The starting design was a nanobody modelled against a HicB family antitoxin, from a type II toxin-antitoxin system of Burkholderiaceae.

The target: MKYTRFKKRPGKQSHLQARRGPRENCTLSYPIDLTPHSNSTLFVTFADVPEATSVGDNEANAIVQALDALEAAVEIYFAEMRMIPLSSRATRGQCVVTLPALVTSKVLFANEMLRQG

The starting nanobody: QVKLEESGGGLVQAGGSLRLSCAASGRTSGIFIMGWFRQTPGKERELVAAINTVTGNTHYADSVKGRFTISRDNAKSTVYLQMNSLKPEDTAVYYCAAFSSRSKTEYWGPGTQVTVSS

Here is the predicted structure of the unmutated complex.
């Protein structure tokens, strides 16, 4: 699951990578922080996509609400023609929220189109 | 600093309706959650409803689902709480709150009393 890392050399690749360099996979899994407030309420924050901040009644519900908010935030980025932040690597023990594969493909495609102009 | 100012509280008969407003001013960048908490004497504040100011996603306490609706007007930096089918149990001081996702800091309004008579 974890193929971290990264980078180095140019020229002949000693690994099986078809593409140079990144250990990126085809999914975007965004790290989240859960902050308790008022007994059962949990606030969810995304360091990479602050607009997707959300609220839940418990951890499971908070994660569901966070995914919904993340997808909604991505649609806002699409509508505004802005580069969508890619996911950072989670630290040990940190929960993540993973975009569905179709949404991930749209994000990567949209970002590439914006990069090229 | 963010300032929050509530309005719309008051006395209403059970079954009635009230609409609360909360206007935000100041440095509101980074405020992506706004909402309403309520408090009765001797108890902790409890979340009533929250809205994401960018995405529009909402969250409600179970006790108010189907009766209360939170909404926003981003042009006015204002959130609203439409409270329908009010019950005596909804009697409380209602506080507007904003949560800064970056500093994880909560901002609070001074509160507005809602009293629901039998």
């Amino acid at each position: 699951m974890k193929y971290t890392r990264f980078k180095k050399r140019p020229g002949k690749q000693s690994h099986l990578q078809a593409r140079r360099g990144p250990r990126e996979n085809c999914t975007l899994s965004y790290p989240i922080d859960l902050t308790p407030h008022s007994n059962s309420t949990l606030f969810v924050t995304f360091a990479d996509v602050p607009e997707a901040t959300s609220v839940g009644d418990n951890e499971a519900n908070a994660i569901v609400q966070a995914l919904d908010a993340l997808e909604a935030a991505v649609e806002i980025y699409f509508a505004e023609m802005r580069m969508i932040p890619l996911s950072s690597r989670a630290t040990r023990g940190q929960c993540v929220v993973t975009l569905p594969a179709l949404v991930t493909s749209k994000v990567l495609f949209a970002n590439e189109m914006l990069r090229q102009g | 600093q963010v300032k929050l100012e509530e309005s719309g509280g008051g006395l209403v008969q059970a079954g009635g309706s009230l609409r609360l407003s909360c206007a935000a001013s100041g440095r509101t960048s980074g405020i992506f959650i706004m909402g309403w908490f309520r408090q009765t004497p001797g108890k902790e504040r409890e979340l009533v409803a929250a809205i994401n100011t960018v995405t529009g996603n909402t969250h409600y306490a179970d006790s108010v689902k189907g009766r209360f609706t939170i909404s926003r007007d981003n042009a006015k930096s204002t959130v609203y709480l439409q409270m329908n089918s009010l019950k005596p149990e909804d009697t409380a001081v209602y506080y507007c709150a904003a949560f800064s996702s970056r500093s994880k800091t909560e901002y609070w309004g001074p509160g507005t009393q809602v009293t629901v008579s039998s």

We number each chain sequentially, without an antibody scheme. All the structures were computed, and every effect comes from a model's assessment of the interface, with nothing measured.

The binder's CDR1 lay across the target's P50 and E51 and the strand residues F43, S54 and V55. CDR2 hydrogen-bonded to the backbone of target E51 and T53 and reached the helix bearing A69, A72 and A73. CDR3 rested on the strands, where binder K104 formed a salt bridge with target D33 and binder E106 a hydrogen bond with target H37.

We begin with F99I, in CDR3, where the phenylalanine lay against target F43 and T45. The mutation left the nanobody a far weaker predicted binder. Isoleucine kept only F43, the pose shifted, and binder I33 lost target V55. The branched side chain may have fitted awkwardly, though the contacts don't settle the cause.

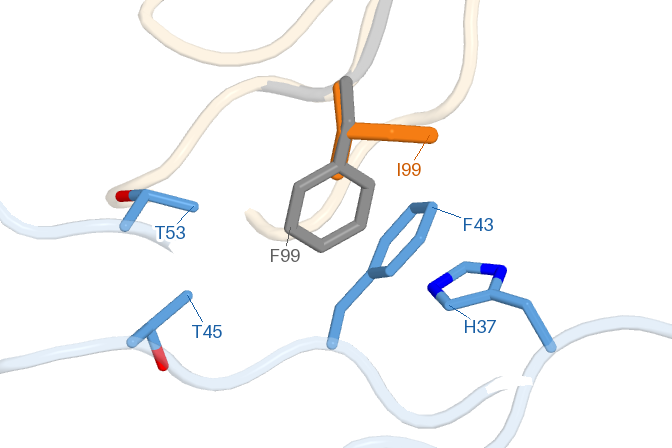
F99I beside target H37, F43, T45 and T53, with the old side chain gray, the new one orange and the target's residues blue. Throughout, dashed lines are the polar contacts of just the one model drawn; the discussion ignores those that don't recur across predictions.

The next step was N57Y, in CDR2, replacing an asparagine that touched target A69. Against this target, it made for a far worse binder in the prediction. The model could not place the variant with confidence, so we can only guess that a rigid ring was hard to accommodate beside the helix.

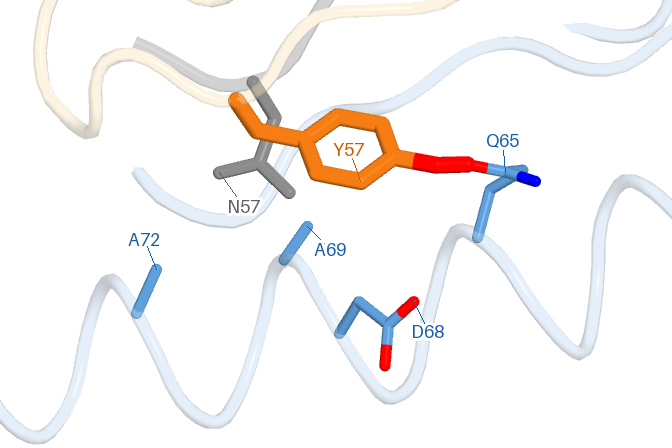
N57Y with target Q65, D68, A69 and A72.

Then came I33Y, in CDR1, where isoleucine sat against target F43, T53, S54 and V55. Predicted binding worsened sharply. Tyrosine touched the very same residues, which suggests that its extra bulk found nothing new and crowded the site.

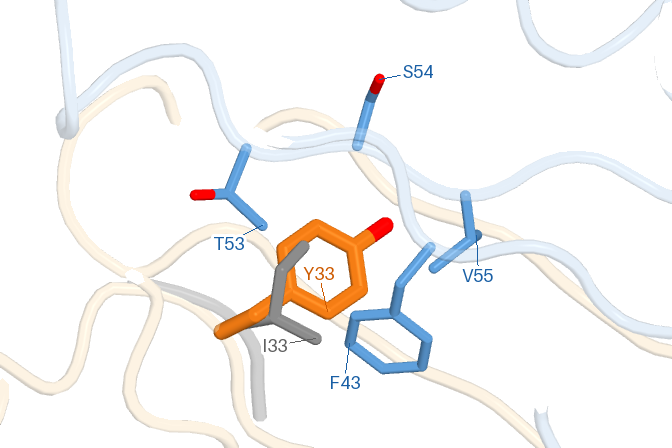
I33Y with target F43, T53, S54 and V55.

T55I, in CDR2, replaced a threonine resting on the target's helical A72 and A73. It left the nanobody a stronger predicted binder and became the running best. Isoleucine kept both alanines and added A69 and I76. Trading a hydroxyl for more hydrocarbon probably suited this nonpolar helix face. Elsewhere, binder L47 gained a backbone hydrogen bond to target S38, while binder I33 lost target V55 and binder E106 rested less closely on target H37.

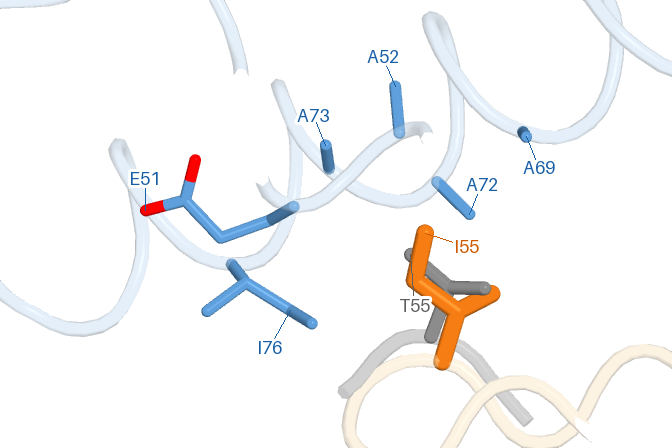
T55I with target A69, A72, A73 and I76.

On that background came N52Y, at the CDR2 asparagine that hydrogen-bonded to the backbone of target E51 and T53. It made for a much worse modelled binder. No reliable pose emerged; presumably a large ring could not stand in for a compact amide against the backbone.

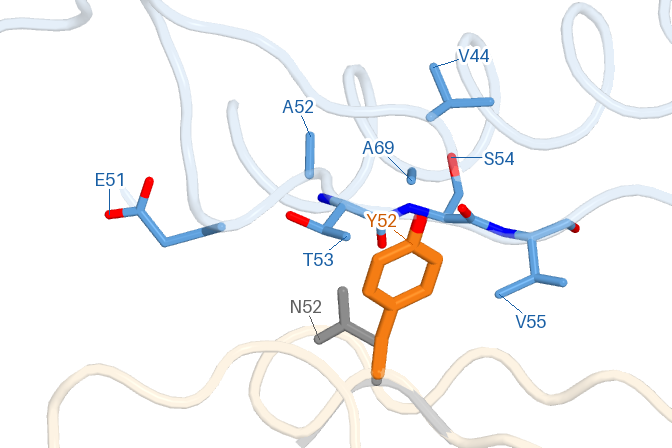
N52Y laid onto the earlier design's pose, with target E51, A52, T53, S54 and V55.

N57R changed an asparagine that by now only grazed target D68 and A69. Predicted binding held about level, and the mutation was not kept. Arginine did form a salt bridge with D68, but the cost of taking both charges out of water may have cancelled the gain.

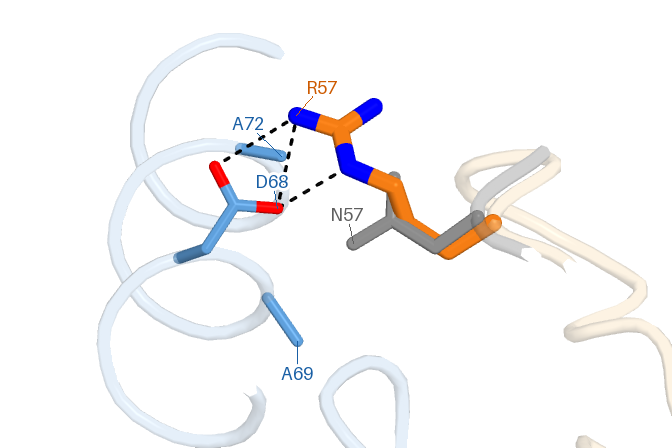
N57R with target D68, A69 and A72.

H59Y, also in CDR2, replaced a histidine that lay on target V55 and G56 and hydrogen-bonded to D57. It left an about equally good predicted binder, so histidine stayed. Tyrosine kept V55 and the bond to D57 and exchanged G56 for T41, while binder L47 picked up target F43. One polar ring apparently did the other's job.

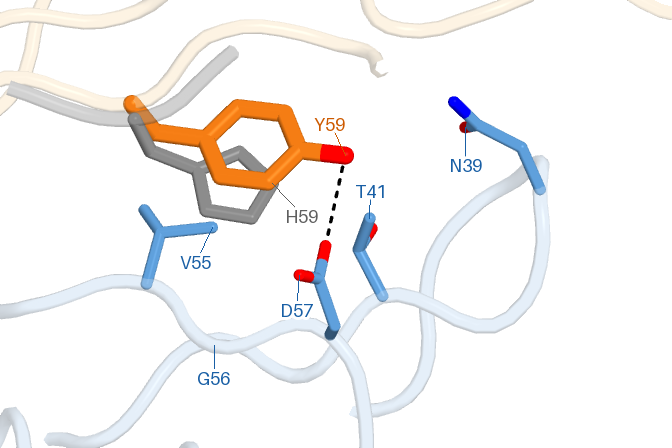
H59Y with target T41, V55, G56 and D57.

In CDR1, F32L replaced the ring that covered target P50 and E51. The prediction was a far worse binder. Leucine retained both and added T53, and binder E106 settled back on target H37, but binder L47 lost its bond to target S38. A flat aromatic face often pairs well with proline, and leucine may have been a poor substitute.

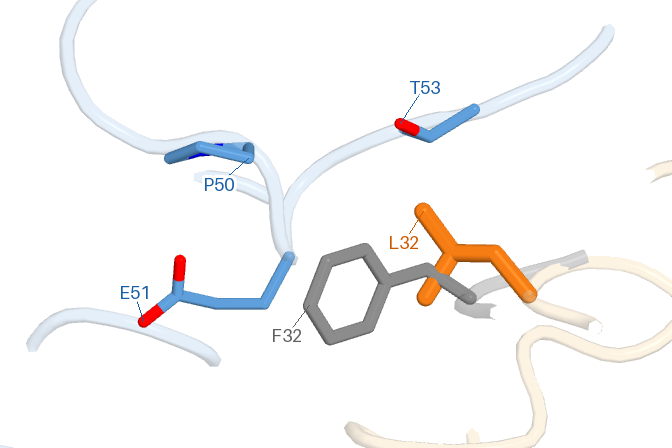
F32L with target P50, E51 and T53.

H59F returned to the histidine on target V55, G56 and D57. Modelled binding worsened. Phenylalanine touched all of those and T41, yet offered D57 no hydrogen bond. Since tyrosine differs only by a hydroxyl and had held level, that bond probably mattered.

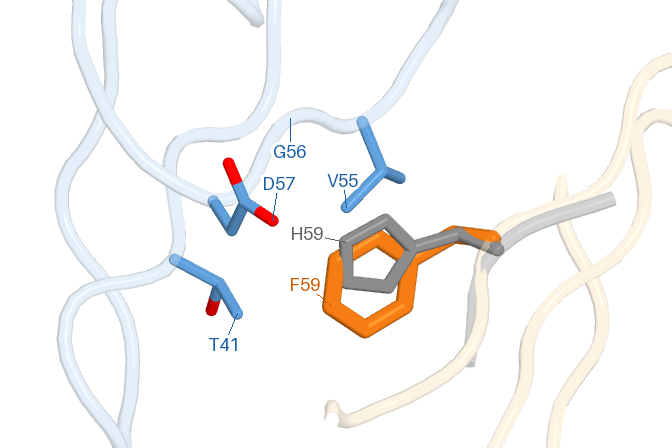
H59F with target T41, V55, G56 and D57.

N52H again replaced the asparagine bonded to the backbone of target E51 and T53. It left a weaker predicted binder. Histidine kept the bond to E51 but not to T53, so it seems to have filled only part of the role. Binder I33 regained target V55, while binder I55 lost target A73.

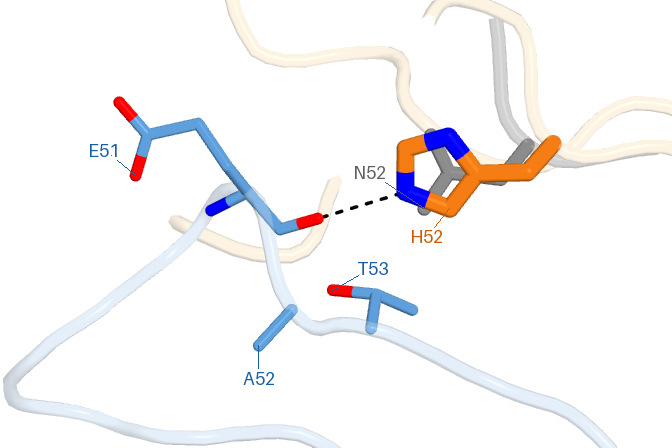
N52H with target E51, A52 and T53.

F32Q put an amide in place of the ring over target P50 and E51. It made for a worse binder in the model. Glutamine only brushed P50, E51 and T53. Binder F99 gained target T53 and binder E106 gained target H37, but the L47 bond to target S38 went again. Both substitutions pointed to a need for the ring, though the contacts don't explain why glutamine cost less than leucine.

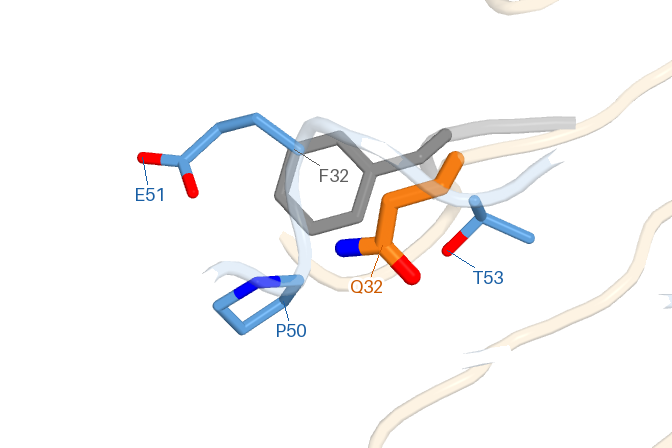
F32Q with target P50, E51 and T53.

A50W enlarged a CDR2 alanine that scarcely reached target V55. Predicted binding worsened. Tryptophan lay against target S54 and V55, and binder I33, F99 and E106 gained contacts. However, binder H59 lost target V55 and G56, and binder L47 lost its bond to target S38. The big ring likely won its place by displacing its neighbours.

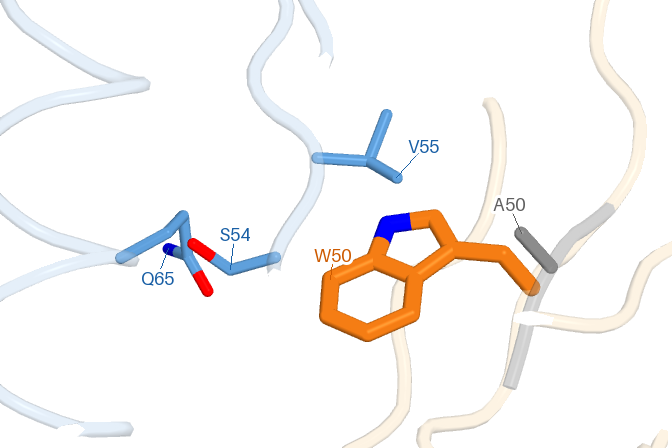
A50W with target S54, V55 and Q65.

N52M put a nonpolar chain where asparagine bonded to the backbone of target E51 and T53. It left a far weaker predicted binder. Methionine lay along target T53, S54 and V55 without those bonds, and nonpolar contact apparently could not compensate.

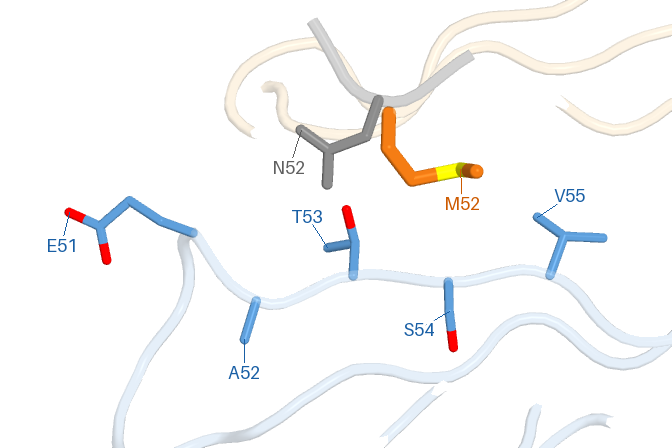
N52M with target E51, A52, T53, S54 and V55.

F99Q revisited the CDR3 phenylalanine, which in the running best touched target H37 and F43. It made for an essentially unchanged binder in the prediction and was not kept. Glutamine only skimmed target F43 and T45, suggesting that the ring contributed little here.

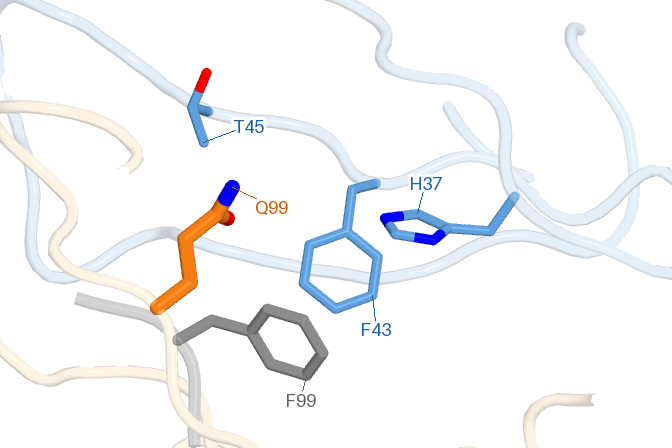
F99Q with target H37, F43 and T45.

F99S trimmed that same ring on target H37 and F43 to a small side chain. Computed binding held about level, and phenylalanine stayed. Serine made no lasting target contact, while binder L47 picked up target F43. The earlier isoleucine penalty was therefore hard to blame on losing the ring; branching, or the background without T55I, may have been responsible.

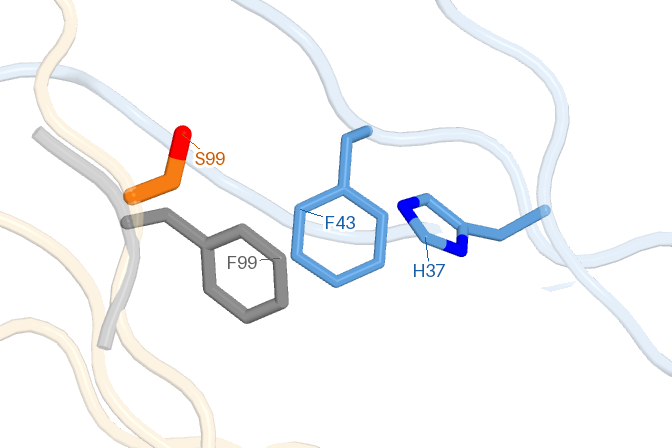
F99S with target H37 and F43.

I33V removed a methyl group from the CDR1 isoleucine, now touching target F43 and T53. It left a stronger predicted binder and became the running best. Valine kept only T53, but binder F99 also reached that residue, and binder K104 drew against target D33. The smaller side chain perhaps let CDR3 settle closer, consistent with tyrosine crowding this spot.

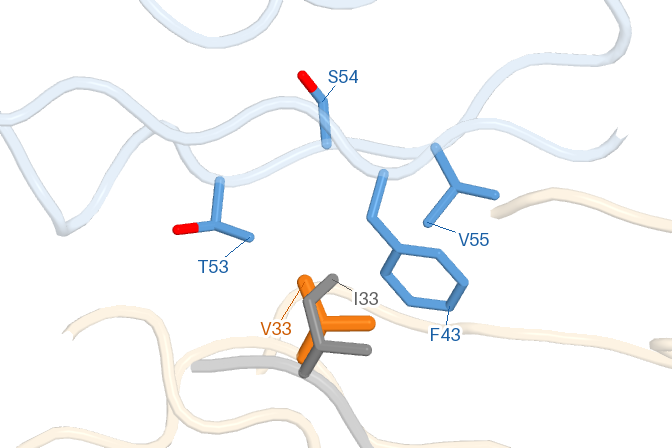
I33V with target F43, T53, S54 and V55.

With both mutations in place, N52S shortened the asparagine bonded to the backbone of target E51 and T53. The model made it a far worse binder. Serine hardly reached either residue and was probably too short to make the bonds, a loss not offset by binder V33 gaining target F43 or binder S101 gaining target T45.

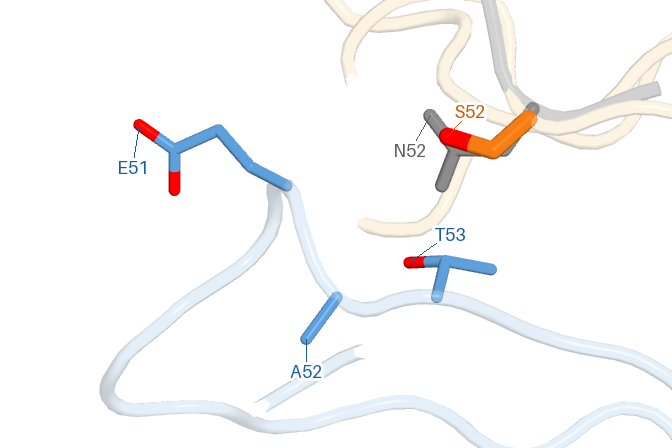
N52S with target E51, A52 and T53.

The best design overall was I33V/T55I, predicted to bind far better than the start, with a confidently modelled interface.

Its sequence: QVKLEESGGGLVQAGGSLRLSCAASGRTSGIFVMGWFRQTPGKERELVAAINTVIGNTHYADSVKGRFTISRDNAKSTVYLQMNSLKPEDTAVYYCAAFSSRSKTEYWGPGTQVTVSS

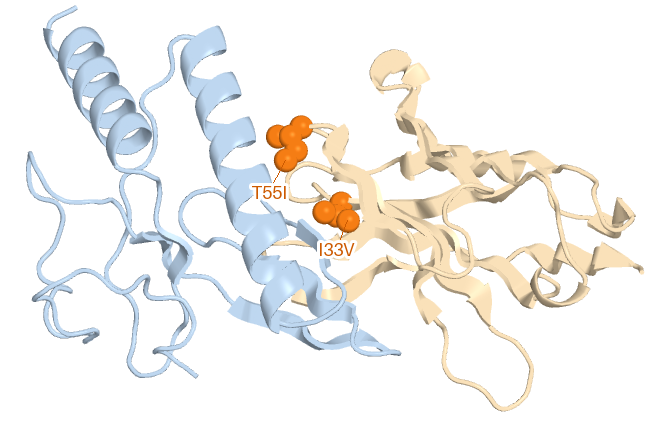
The whole final complex, with the target pale blue, the binder pale orange and the side chains that differ from the start as orange spheres.

So what does this target want from a binder? The predictions favor asparagine at binder position 52, bonded to the backbone of target E51 and T53; every replacement did worse. They favor a hydrophobic isoleucine at 55 against the target's A69, A72, A73 and I76, phenylalanine at 32 over target P50 and E51, and a compact valine at 33 on target T53. At 59 they favor a ring that can hydrogen-bond to target D57, either histidine or tyrosine.

Around that core, binder K104 and E106 paired with target D33 and H37, and framework residues F37, R45, E46 and L47 met target F43, S38, N39 and T41 respectively, though none of these was varied. Binder position 99 tolerated glutamine and serine, and a salt bridge from 57 brought no clear gain. The predictions argue against large rings at 33, 50, 52 and 57, against isoleucine at 99 at least in the starting design, and against giving up the hydrogen bonds at 52 or 59 for more nonpolar contact.